# Building a minibinder against signal peptidase I

The target is signal peptidase I from Oscillatoriophycideae, and the binder is a 90-residue minibinder.

Target sequence: MPSESMVPTLQVDDRIFVKRDPTYRPRMGDLIVFQAPVEAIARLDAHPNTLFVKRIVGGPNQTVEVKYGRVLINDKPLAESYASLANYEWGPEKIPNGSYFVLGDNRNYSADSHVWGFLPMEDILGKAYKIYWPANRVRSLLK

Starting binder sequence: DKDVDKAVRRFLFNLIKNVFAELEKKRPDILKEFKSKVKKISTFNEFLVLFAKEILLHPEAKSLGLSPSVIQNHRKHLKKIWKDIVDYLQ

Here is the predicted structure of the unmutated complex.
Amino acid sequence: MPSESMVPTLQVDDRIFVKRDPTYRPRMGDLIVFQAPVEAIARLDAHPNTLFVKRIVGGPNQTVEVKYGRVLINDKPLAESYASLANYEWGPEKIPNGSYFVLGDNRNYSADSHVWGFLPMEDILGKAYKIYWPANRVRSLLK
Amino acid sequence: DKDVDKAVRRFLFNLIKNVFAELEKKRPDILKEFKSKVKKISTFNEFLVLFAKEILLHPEAKSLGLSPSVIQNHRKHLKKIWKDIVDYLQ
Repeated sequence: MPSESMVPTLQVDDRIFVKRDPTYRPRMGDLIVFQAPVEAIARLDAHPNTLFVKRIVGGPNQTVEVKYGRVLINDKPLAESYASLANYEWGPEKIPNGSYFVLGDNRNYSADSHVWGFLPMEDILGKAYKIYWPANRVRSLLK
Repeated sequence: DKDVDKAVRRFLFNLIKNVFAELEKKRPDILKEFKSKVKKISTFNEFLVLFAKEILLHPEAKSLGLSPSVIQNHRKHLKKIWKDIVDYLQ
């Protein structure tokens, strides 16, 4: 993992297994892998083949807002023991059908949906499910 | 759905044509440079990099509703039409 955006859930240089299943339906809280978003290509010089890993914090047709450092889904705070407090506000905005709102767990060190908006389901390459290296960090990422 | 996909591709291409027309009017320097660079590429990823960096961030694109966010939501549609866009600019 070349990025701090998922710290402490994923450390820099963790190696992860990603499940690529065409029947996969993304669920709230999943860690997902996708190609560099167009905003990252345009503004951050990201290569189109760079892989990003973020957590789904909002799904289709839900209203998402970031306020007082926390995510609200349909005006109710999301339980997020895994995430740092955000120093930004976002929304409220309804997530389009077929799209997701995704954030890094290291909220203030992540270029994610609060920067570049919603992620269409078809851009999701897979679900991260296990750290396999280094040996002392091997563990399941499944709940 | 094939019919929805075709309609979206048509809408996207027309939106991009309108942005090129606006750039020709207000910023022909930007469009000229983009035309020159796009002749030298051969892959969608090369096109996407140029398009994102040279076109999508300009006020002329934003004012007509074209943005990195729109392209993010229609990346697969752009992939199907990018060669037609390059041909249109010839």

Every structure and every effect on binding described here was computed by a structure prediction model; none was measured.

## Helix 3 and helix 5

Round 1 changed four binder residues in the starting design: p.Leu48Glu and p.Val49Ile on helix 3, and p.Gln72Phe and p.Arg75Tyr on helix 5. The combination was a much poorer predicted binder, so the starting design stayed in place. Before the change, Leu48 lay against the target's Ile41 and Val49 against its Pro48. Gln72 hydrogen-bonded to the target's Asp123 and to the backbone of its Val38, while Arg75 reached the backbone of Ala36. The model found no trustworthy placement for the variant, so its new contacts cannot be read. One plausible factor is that phenylalanine cannot replace glutamine's hydrogen bonds, but the four changes were not separated.

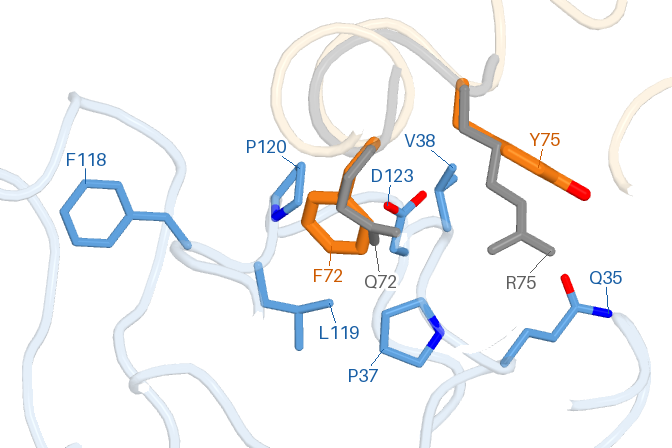
Binder substitutions p.Gln72Phe and p.Arg75Tyr laid onto the earlier design's pose, with old side chains in gray, new ones in orange and target residues, including Val38, Pro120 and Asp123, in blue. Dashes in these pictures mark polar contacts in a single prediction; the text follows the consensus of the predictions, so the two can differ.

Round 2 returned to the starting design with two substitutions, p.Val49Ile on helix 3 and p.Asn73Phe on helix 5. The calculation favored this pair, which became the best design so far. Ile49 kept Val49's place against the target's Pro48. At position 73, asparagine had only grazed the target's Pro120, whereas phenylalanine rested firmly on it. Nearby, the binder's Leu48 also gained contact with Pro48, and its Lys53 settled against the target's Asp45. The larger nonpolar surface of phenylalanine probably suits a proline better than asparagine does, though the pair was tested only together.

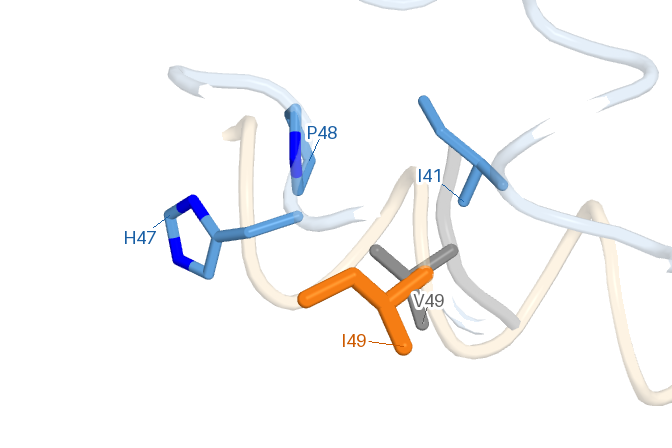
Binder substitution p.Val49Ile on helix 3, shown with the target's Ile41, His47 and Pro48.

## The loop at Leu57 and its neighbors

Round 3 combined p.Leu57Gly in the loop after helix 3, p.Ser63Ala on helix 4, and p.Gln72Lys and p.Phe73Asn on helix 5. This was expected to be a far weaker binder, and the best design so far was kept. In that design, Leu57 covered the target's Ala42 and Arg43, Gln72 held its hydrogen bonds to Asp123 and the Val38 backbone, and Phe73 sat on Pro120. Ser63 had no lasting contact with the target. No reliable pose emerged for the variant. Glycine has no side chain with which to cover Ala42 and Arg43, which may have contributed, but three contact positions changed at once.

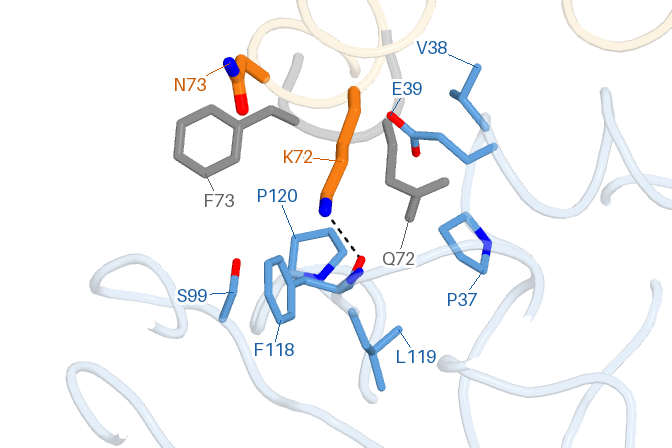
Binder substitutions p.Gln72Lys and p.Phe73Asn on helix 5, near the target's Pro37, Val38, Ser99 and Pro120.

Round 4 tried p.Lys25Leu on helix 1, p.Leu57Gly in the loop and p.Gln72Lys on helix 5. The modelled interface deteriorated sharply, and the variant was dropped. Lys25 had not been touching the target, so the contacts at stake were again those of Leu57 with the target's Ala42 and Arg43, and those of Gln72 with Pro37, Val38 and Asp123. Once more the model could not place the binder with confidence. Losing leucine's nonpolar side chain and glutamine's neutral polar one may both have hurt, and this round could not tell them apart.

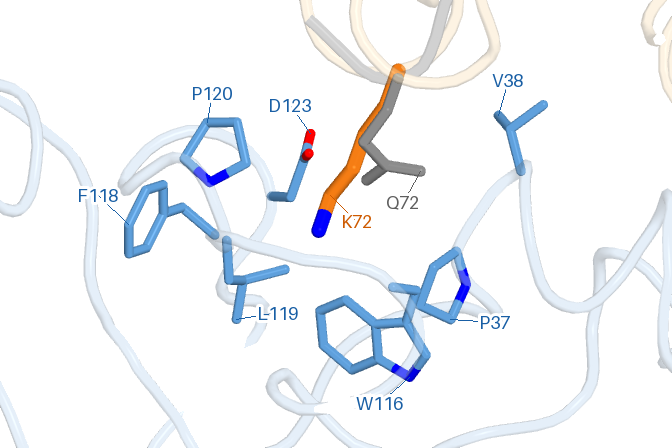
Binder substitution p.Gln72Lys laid onto the earlier design's pose, near the target's Val38, Pro120 and Asp123.

## Around the target's Pro48

Round 5 made four substitutions: p.Asp3Ala on helix 1, p.Asn45Asp on helix 3, and p.Ile71Leu and p.His74Lys on helix 5. Together they gave a better predicted binder, which became the best design so far. The new Asp45 of the binder kept the old residue's contact with the target's Pro48 and its hydrogen bond to Asn49. Leu71 stayed against Val38, as Ile71 had. Positions 3 and 74 touched nothing on the target before or after. Elsewhere, the binder's Lys53 gained contact with Ala42 and its Phe73 with Ser99, while Gln72 gave up its packing against Val38 but not its hydrogen bond there. These shifts are small, and the gain cannot be assigned to any one change.

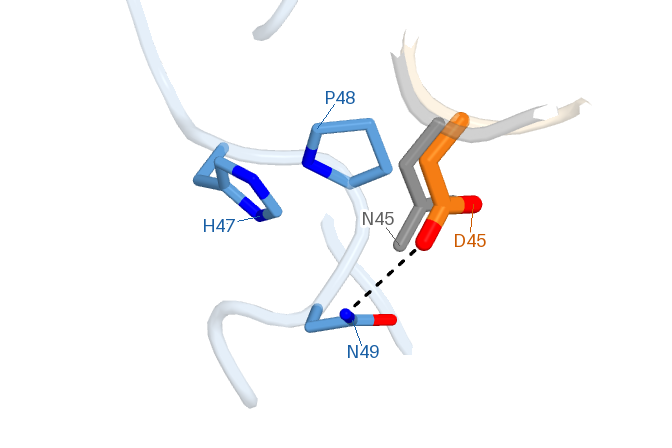
Binder substitution p.Asn45Asp on helix 3, beside the target's His47, Pro48 and Asn49.

Round 6 tested p.Leu48Phe on helix 3 with p.Leu57Met in the loop. The calculation strongly disfavored the pair, leaving the best design so far unchanged. Leu48 had been nestled against the target's Ile41 and Pro48, and Leu57 against Ala42 and Arg43. Both replacements are nonpolar, yet no dependable pose was found. Phenylalanine's extra bulk at position 48 may be hard to accommodate, but with both positions altered that remains a guess.

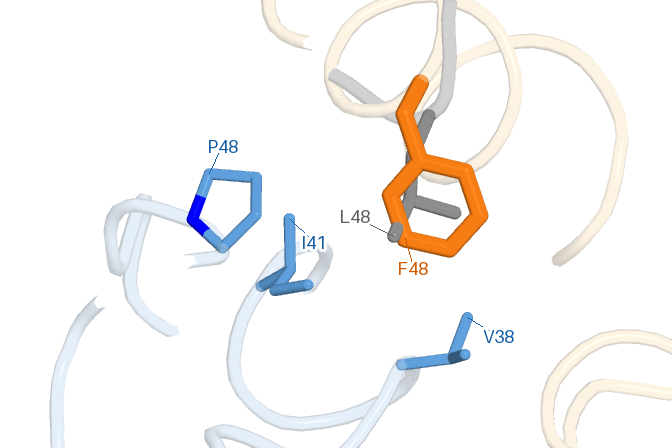
Binder substitution p.Leu48Phe on helix 3, near the target's Val38, Ile41 and Pro48.

## Positions away from the target

Round 7 took up three binder residues without steady target contact: p.Arg9Gln on helix 1, p.Ser42Lys in the loop before helix 3, and p.Ile85Val on helix 5. The result was a poorer predicted binder, so none of the three was carried forward. The new residues did not touch the target either. The one recorded difference was that the binder's Lys53 no longer packed against the target's Asp45. That is a thin basis for an explanation, and the contacts do not show which substitution was responsible.

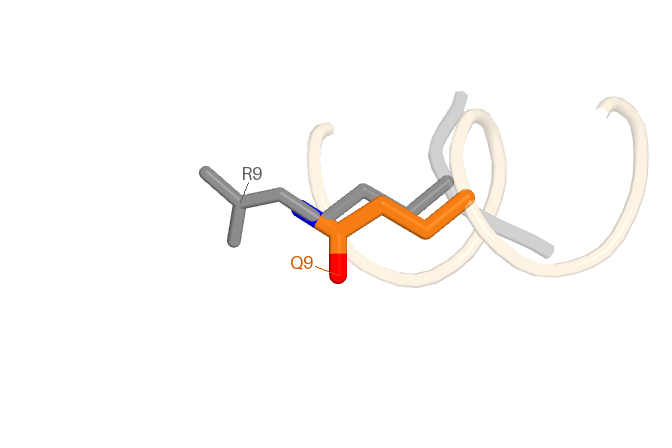
Binder substitution p.Arg9Gln on helix 1, where no target residue is close enough to be drawn.

## The two contact helices together

Round 8 combined p.Arg9Gln on helix 1, p.Ile49Phe and p.Leu50Ile on helix 3, and p.Phe73Asn on helix 5. The variant was expected to be a much weaker binder and was set aside. Phe49 still met the target's Pro48 and added His47. At position 73, however, phenylalanine had lain against Ser99, Phe118 and Pro120, while asparagine only skimmed Pro120 and Glu122. The binder's Asp45 also lost its hydrogen bond to Asn49, and its Lys53 came away from Ala42 and Asp45. Some new contacts formed, including one between the binder's Ala52 and the target's Ile41. The loss of a large aromatic side chain at position 73 is a reasonable suspect, though not an isolated one.

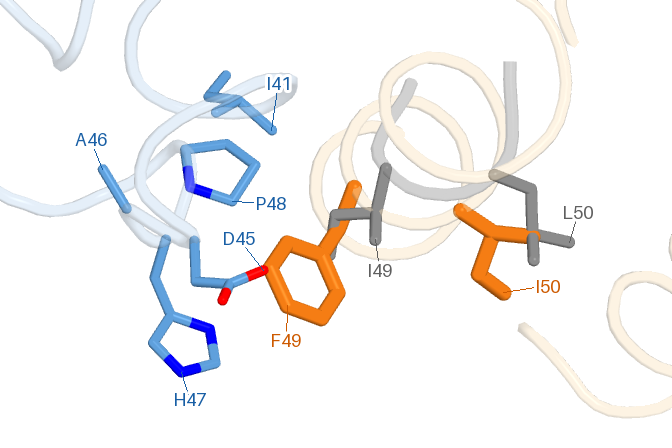
Binder substitutions p.Ile49Phe and p.Leu50Ile on helix 3, near the target's Ile41, His47 and Pro48.

Round 9 introduced p.Leu48Ile and p.Ile49Leu on helix 3, p.Leu56His in the loop and p.Pro68Gly on helix 5. The modelled interface became far worse, and the best design so far stood. Leu48 had rested on the target's Ile41 and Pro48, Ile49 on Pro48, and Pro68 on Val38 and Glu39; Leu56 had merely brushed Val38. The variant had no pose worth interpreting. Glycine at position 68 removes the nonpolar surface that proline offered, which may matter, but the other three changes could also have contributed.

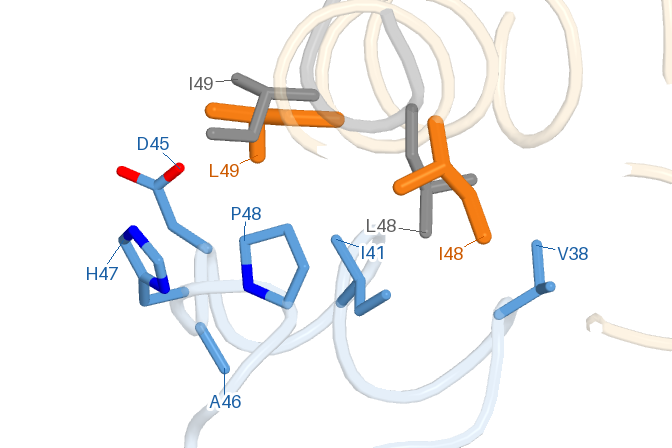
Binder substitutions p.Leu48Ile and p.Ile49Leu on helix 3, near the target's Val38, Ile41 and Pro48.

Round 10 changed p.Leu56Asp in the loop and p.Gln72Glu, p.Arg75Gln and p.Lys76Phe on helix 5. This was a far poorer predicted binder, and nothing was kept. Gln72 had been hydrogen-bonded to the target's Asp123 and to the backbone of Val38, and Arg75 to the backbone of Ala36. Leu56 and Lys76 had only glancing contact, with Val38 and Glu122 respectively. The model could not settle on a pose. A negative glutamate facing the negative Asp123 would be expected to repel it, although the other changes cloud the picture.

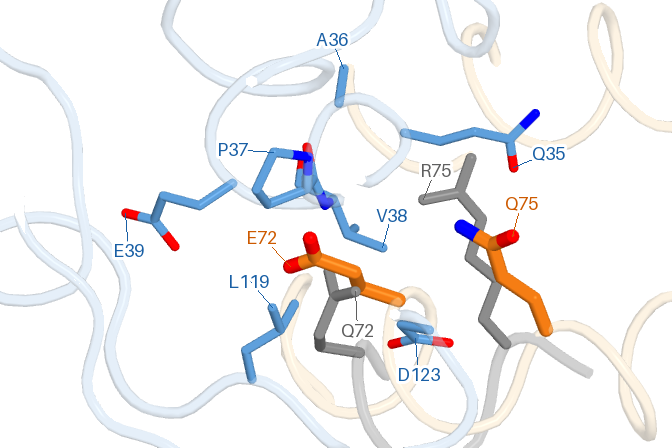
Binder substitutions p.Gln72Glu and p.Arg75Gln laid onto the earlier design's pose, near the target's Ala36, Val38 and Asp123.

## Helix 1 and the N-terminus

Round 11 tried p.Arg9Gln and p.Phe11Glu on helix 1 with p.His58Gln in the loop. The predicted binding was about the same, so the best design so far was retained. None of these positions contacted the target before or after. The binder's Lys53 did stop packing against the target's Asp45, as in round 7, but here the ranking barely moved. That shift alone is therefore a poor guide to the outcome.

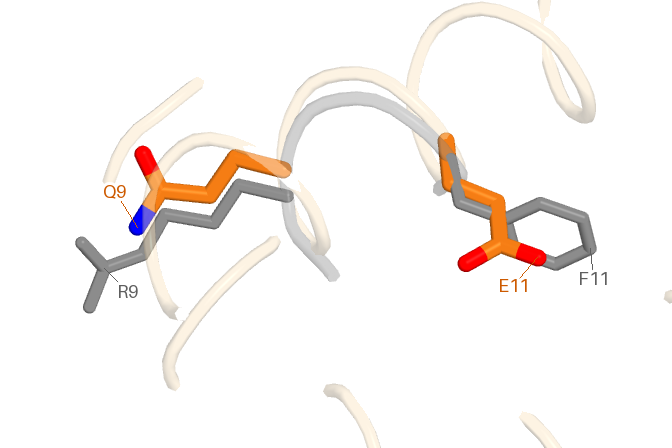
Binder substitutions p.Arg9Gln and p.Phe11Glu on helix 1, with no target residue close enough to be drawn.

Round 12 paired p.Phe11Glu on helix 1 with p.Asp1Ser at the N-terminus and p.Leu50Ile on helix 3. The calculation favored this version, and all three substitutions were carried into a new best design so far. None of the three residues touched the target, and no contact elsewhere was recorded as changing. The contacts therefore do not explain the gain. An effect on the binder's own fold is possible, but nothing here tests it.

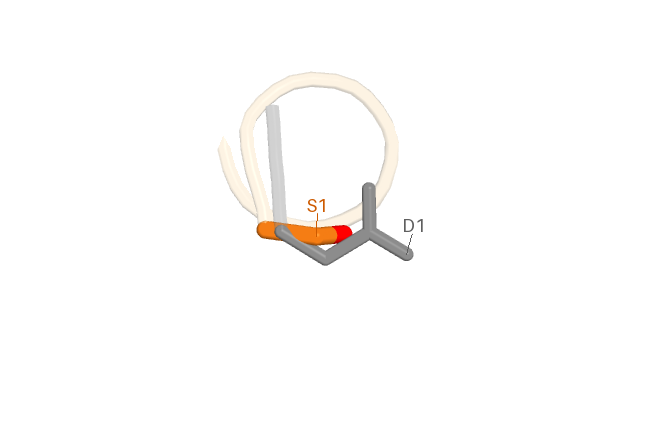
Binder substitution p.Asp1Ser at the N-terminus, with no target residue close enough to be drawn.

## Lys53, Leu57 and the target's Asp45

Round 13 altered p.Asp45Met, p.Leu48Tyr and p.Lys53Arg on helix 3, and p.Gln72Ala on helix 5. It was expected to bind far more weakly and was not adopted. The binder's Asp45 had held Pro48 and Asn49, Leu48 had covered Ile41 and Pro48, and Lys53 had formed a salt bridge with the target's Asp45. Gln72 had supplied its hydrogen bonds to Asp123 and the Val38 backbone. With no credible pose for the variant, the replacements cannot be compared contact by contact. Alanine's inability to make glutamine's side-chain hydrogen bonds is one likely cost among several.

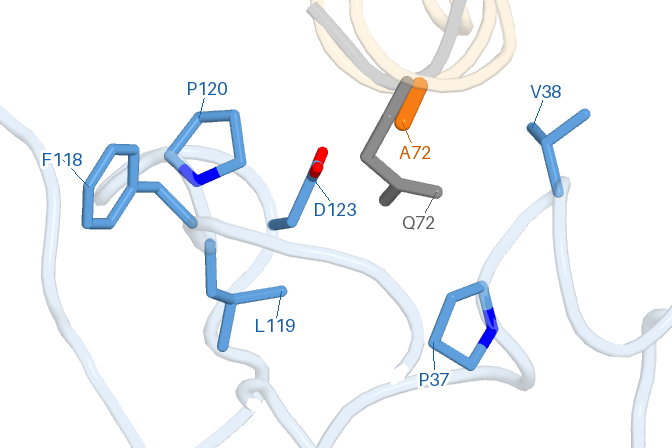
Binder substitution p.Gln72Ala laid onto the earlier design's pose, near the target's Val38, Pro120 and Asp123.

Round 14 brought together p.Lys53His on helix 3, p.Leu57Tyr in the loop and p.Phe73Asn on helix 5. The modelled interface deteriorated greatly, and the best design so far was kept. This time the new contacts were visible. His53 hydrogen-bonded to the target's Asp45 and to the backbone of Ile41, and Tyr57 added a hydrogen bond to Glu39 while still covering Ala42 and Arg43. Asn73, by contrast, only grazed the Ser99, Phe118 and Pro120 that phenylalanine had packed against, and the binder's Pro68 lost Val38. The new polar contacts evidently did not make up for what was lost, perhaps chiefly the aromatic surface at position 73.

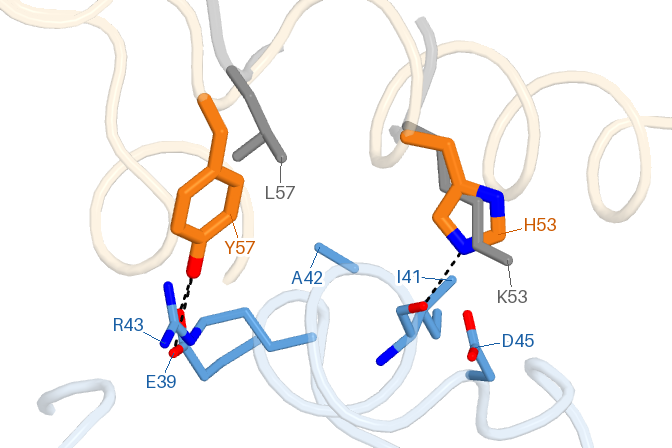
Binder substitutions p.Lys53His and p.Leu57Tyr, near the target's Glu39, Ile41, Ala42 and Asp45.

## Helix 5 along Val38 and Pro120

Round 15 made two changes on helix 5, p.Gln72Lys and p.Tyr88Phe. The pair was a much poorer predicted binder and was discarded. Position 88 never touched the target, so attention falls on position 72. Lys72 formed a salt bridge with the target's Glu39 and a hydrogen bond to the backbone of Phe118, but glutamine's bonds to Asp123 and the Val38 backbone were gone. Leu71 also left Val38, and Phe73 left Ser99 and Phe118. Lysine's longer, charged side chain seems to favor a different set of partners, at the expense of its neighbors' contacts.

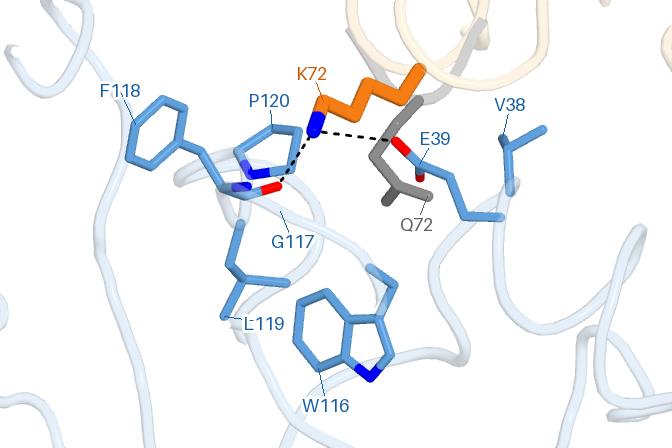
Binder substitution p.Gln72Lys on helix 5, near the target's Glu39, Phe118 and Pro120.

Round 16 tested p.Lys53Ala on helix 3 with p.Phe73Asn on helix 5. The calculation disfavored it heavily, and the best design so far remained. Ala53 touched nothing, so the salt bridge with the target's Asp45 disappeared. Asn73 kept Pro120 but lost Ser99 and Phe118. The small alanine and the polar asparagine each appear to offer too little here, but their separate costs are unknown.

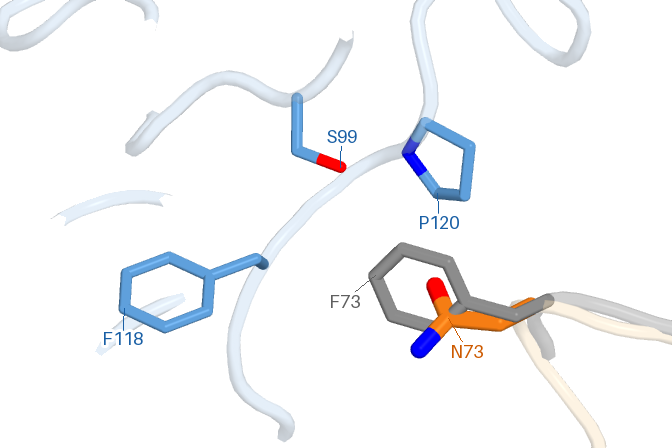
Binder substitution p.Phe73Asn on helix 5, near the target's Ser99, Phe118 and Pro120.

Round 17 placed p.Ser69Tyr and p.Leu71Glu on helix 5. This was expected to be a far weaker binder, and neither change was kept. Ser69 had barely met the target's Glu39 and Trp116, while Leu71 had packed against Val38. No reliable pose was obtained. A charged glutamate is a poor match for the nonpolar Val38, which may explain part of the loss, but the bulky tyrosine could have contributed too.

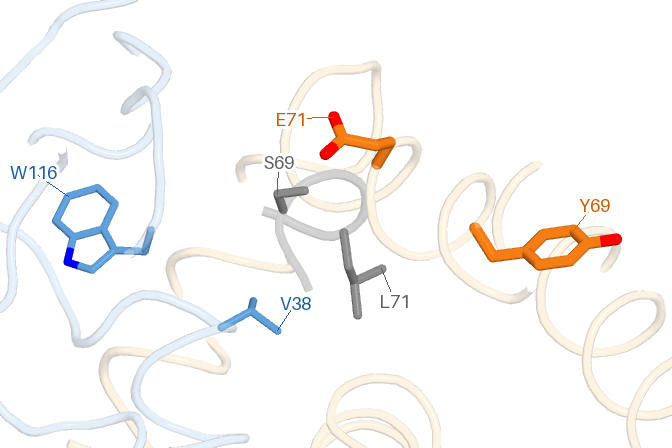
Binder substitutions p.Ser69Tyr and p.Leu71Glu laid onto the earlier design's pose, near the target's Val38 and Trp116.

The best design overall was therefore the one from round 12, which carries the substitutions of rounds 2, 5 and 12. It was a far better predicted binder than the starting design.

Best binder sequence: SKAVDKAVRRELFNLIKNVFAELEKKRPDILKEFKSKVKKISTFDEFLIIFAKEILLHPEAKSLGLSPSVLQFKRKHLKKIWKDIVDYLQ

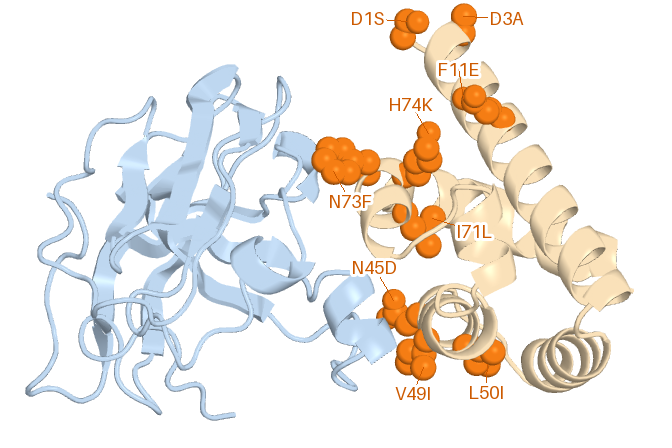
The whole complex, with the target in pale blue, the binder in pale orange and the side chains that differ from the start as orange spheres.

## What this target wants from a binder

The predictions favor a binder that lays two helices and a loop across the target. On helix 5, glutamine at position 72 looks hardest to replace. Lysine failed with only a non-contacting change beside it, and phenylalanine, glutamate and alanine failed in larger groups. A neutral, polar side chain that can reach Asp123 and the Val38 backbone is the safest choice. Position 73 appears to want a large aromatic side chain against Ser99, Phe118 and Pro120; every return to asparagine came out far worse, though always in company.

Nonpolar residues are favored at 68 and 71, facing Val38, and arginine at 75, near the Ala36 backbone. On helix 3, the predictions favor leucine at 48 and isoleucine at 49 around Ile41 and Pro48, aspartate at 45 beside Asn49, and lysine at 53 for the salt bridge with the target's Asp45. In the loop, leucine at 57 covers Ala42 and Arg43 better than the glycine, methionine or tyrosine groups managed. Most of these alternatives were tried only in combination, so the preferences are firmer than the reasons for them.

The things to avoid are a charge at position 72 or against Val38, small or polar replacements where the binder buries nonpolar surface, and the assumption that a new hydrogen bond will pay for lost packing. Positions away from the target still deserve care, since changes there moved the predictions both ways without a visible cause.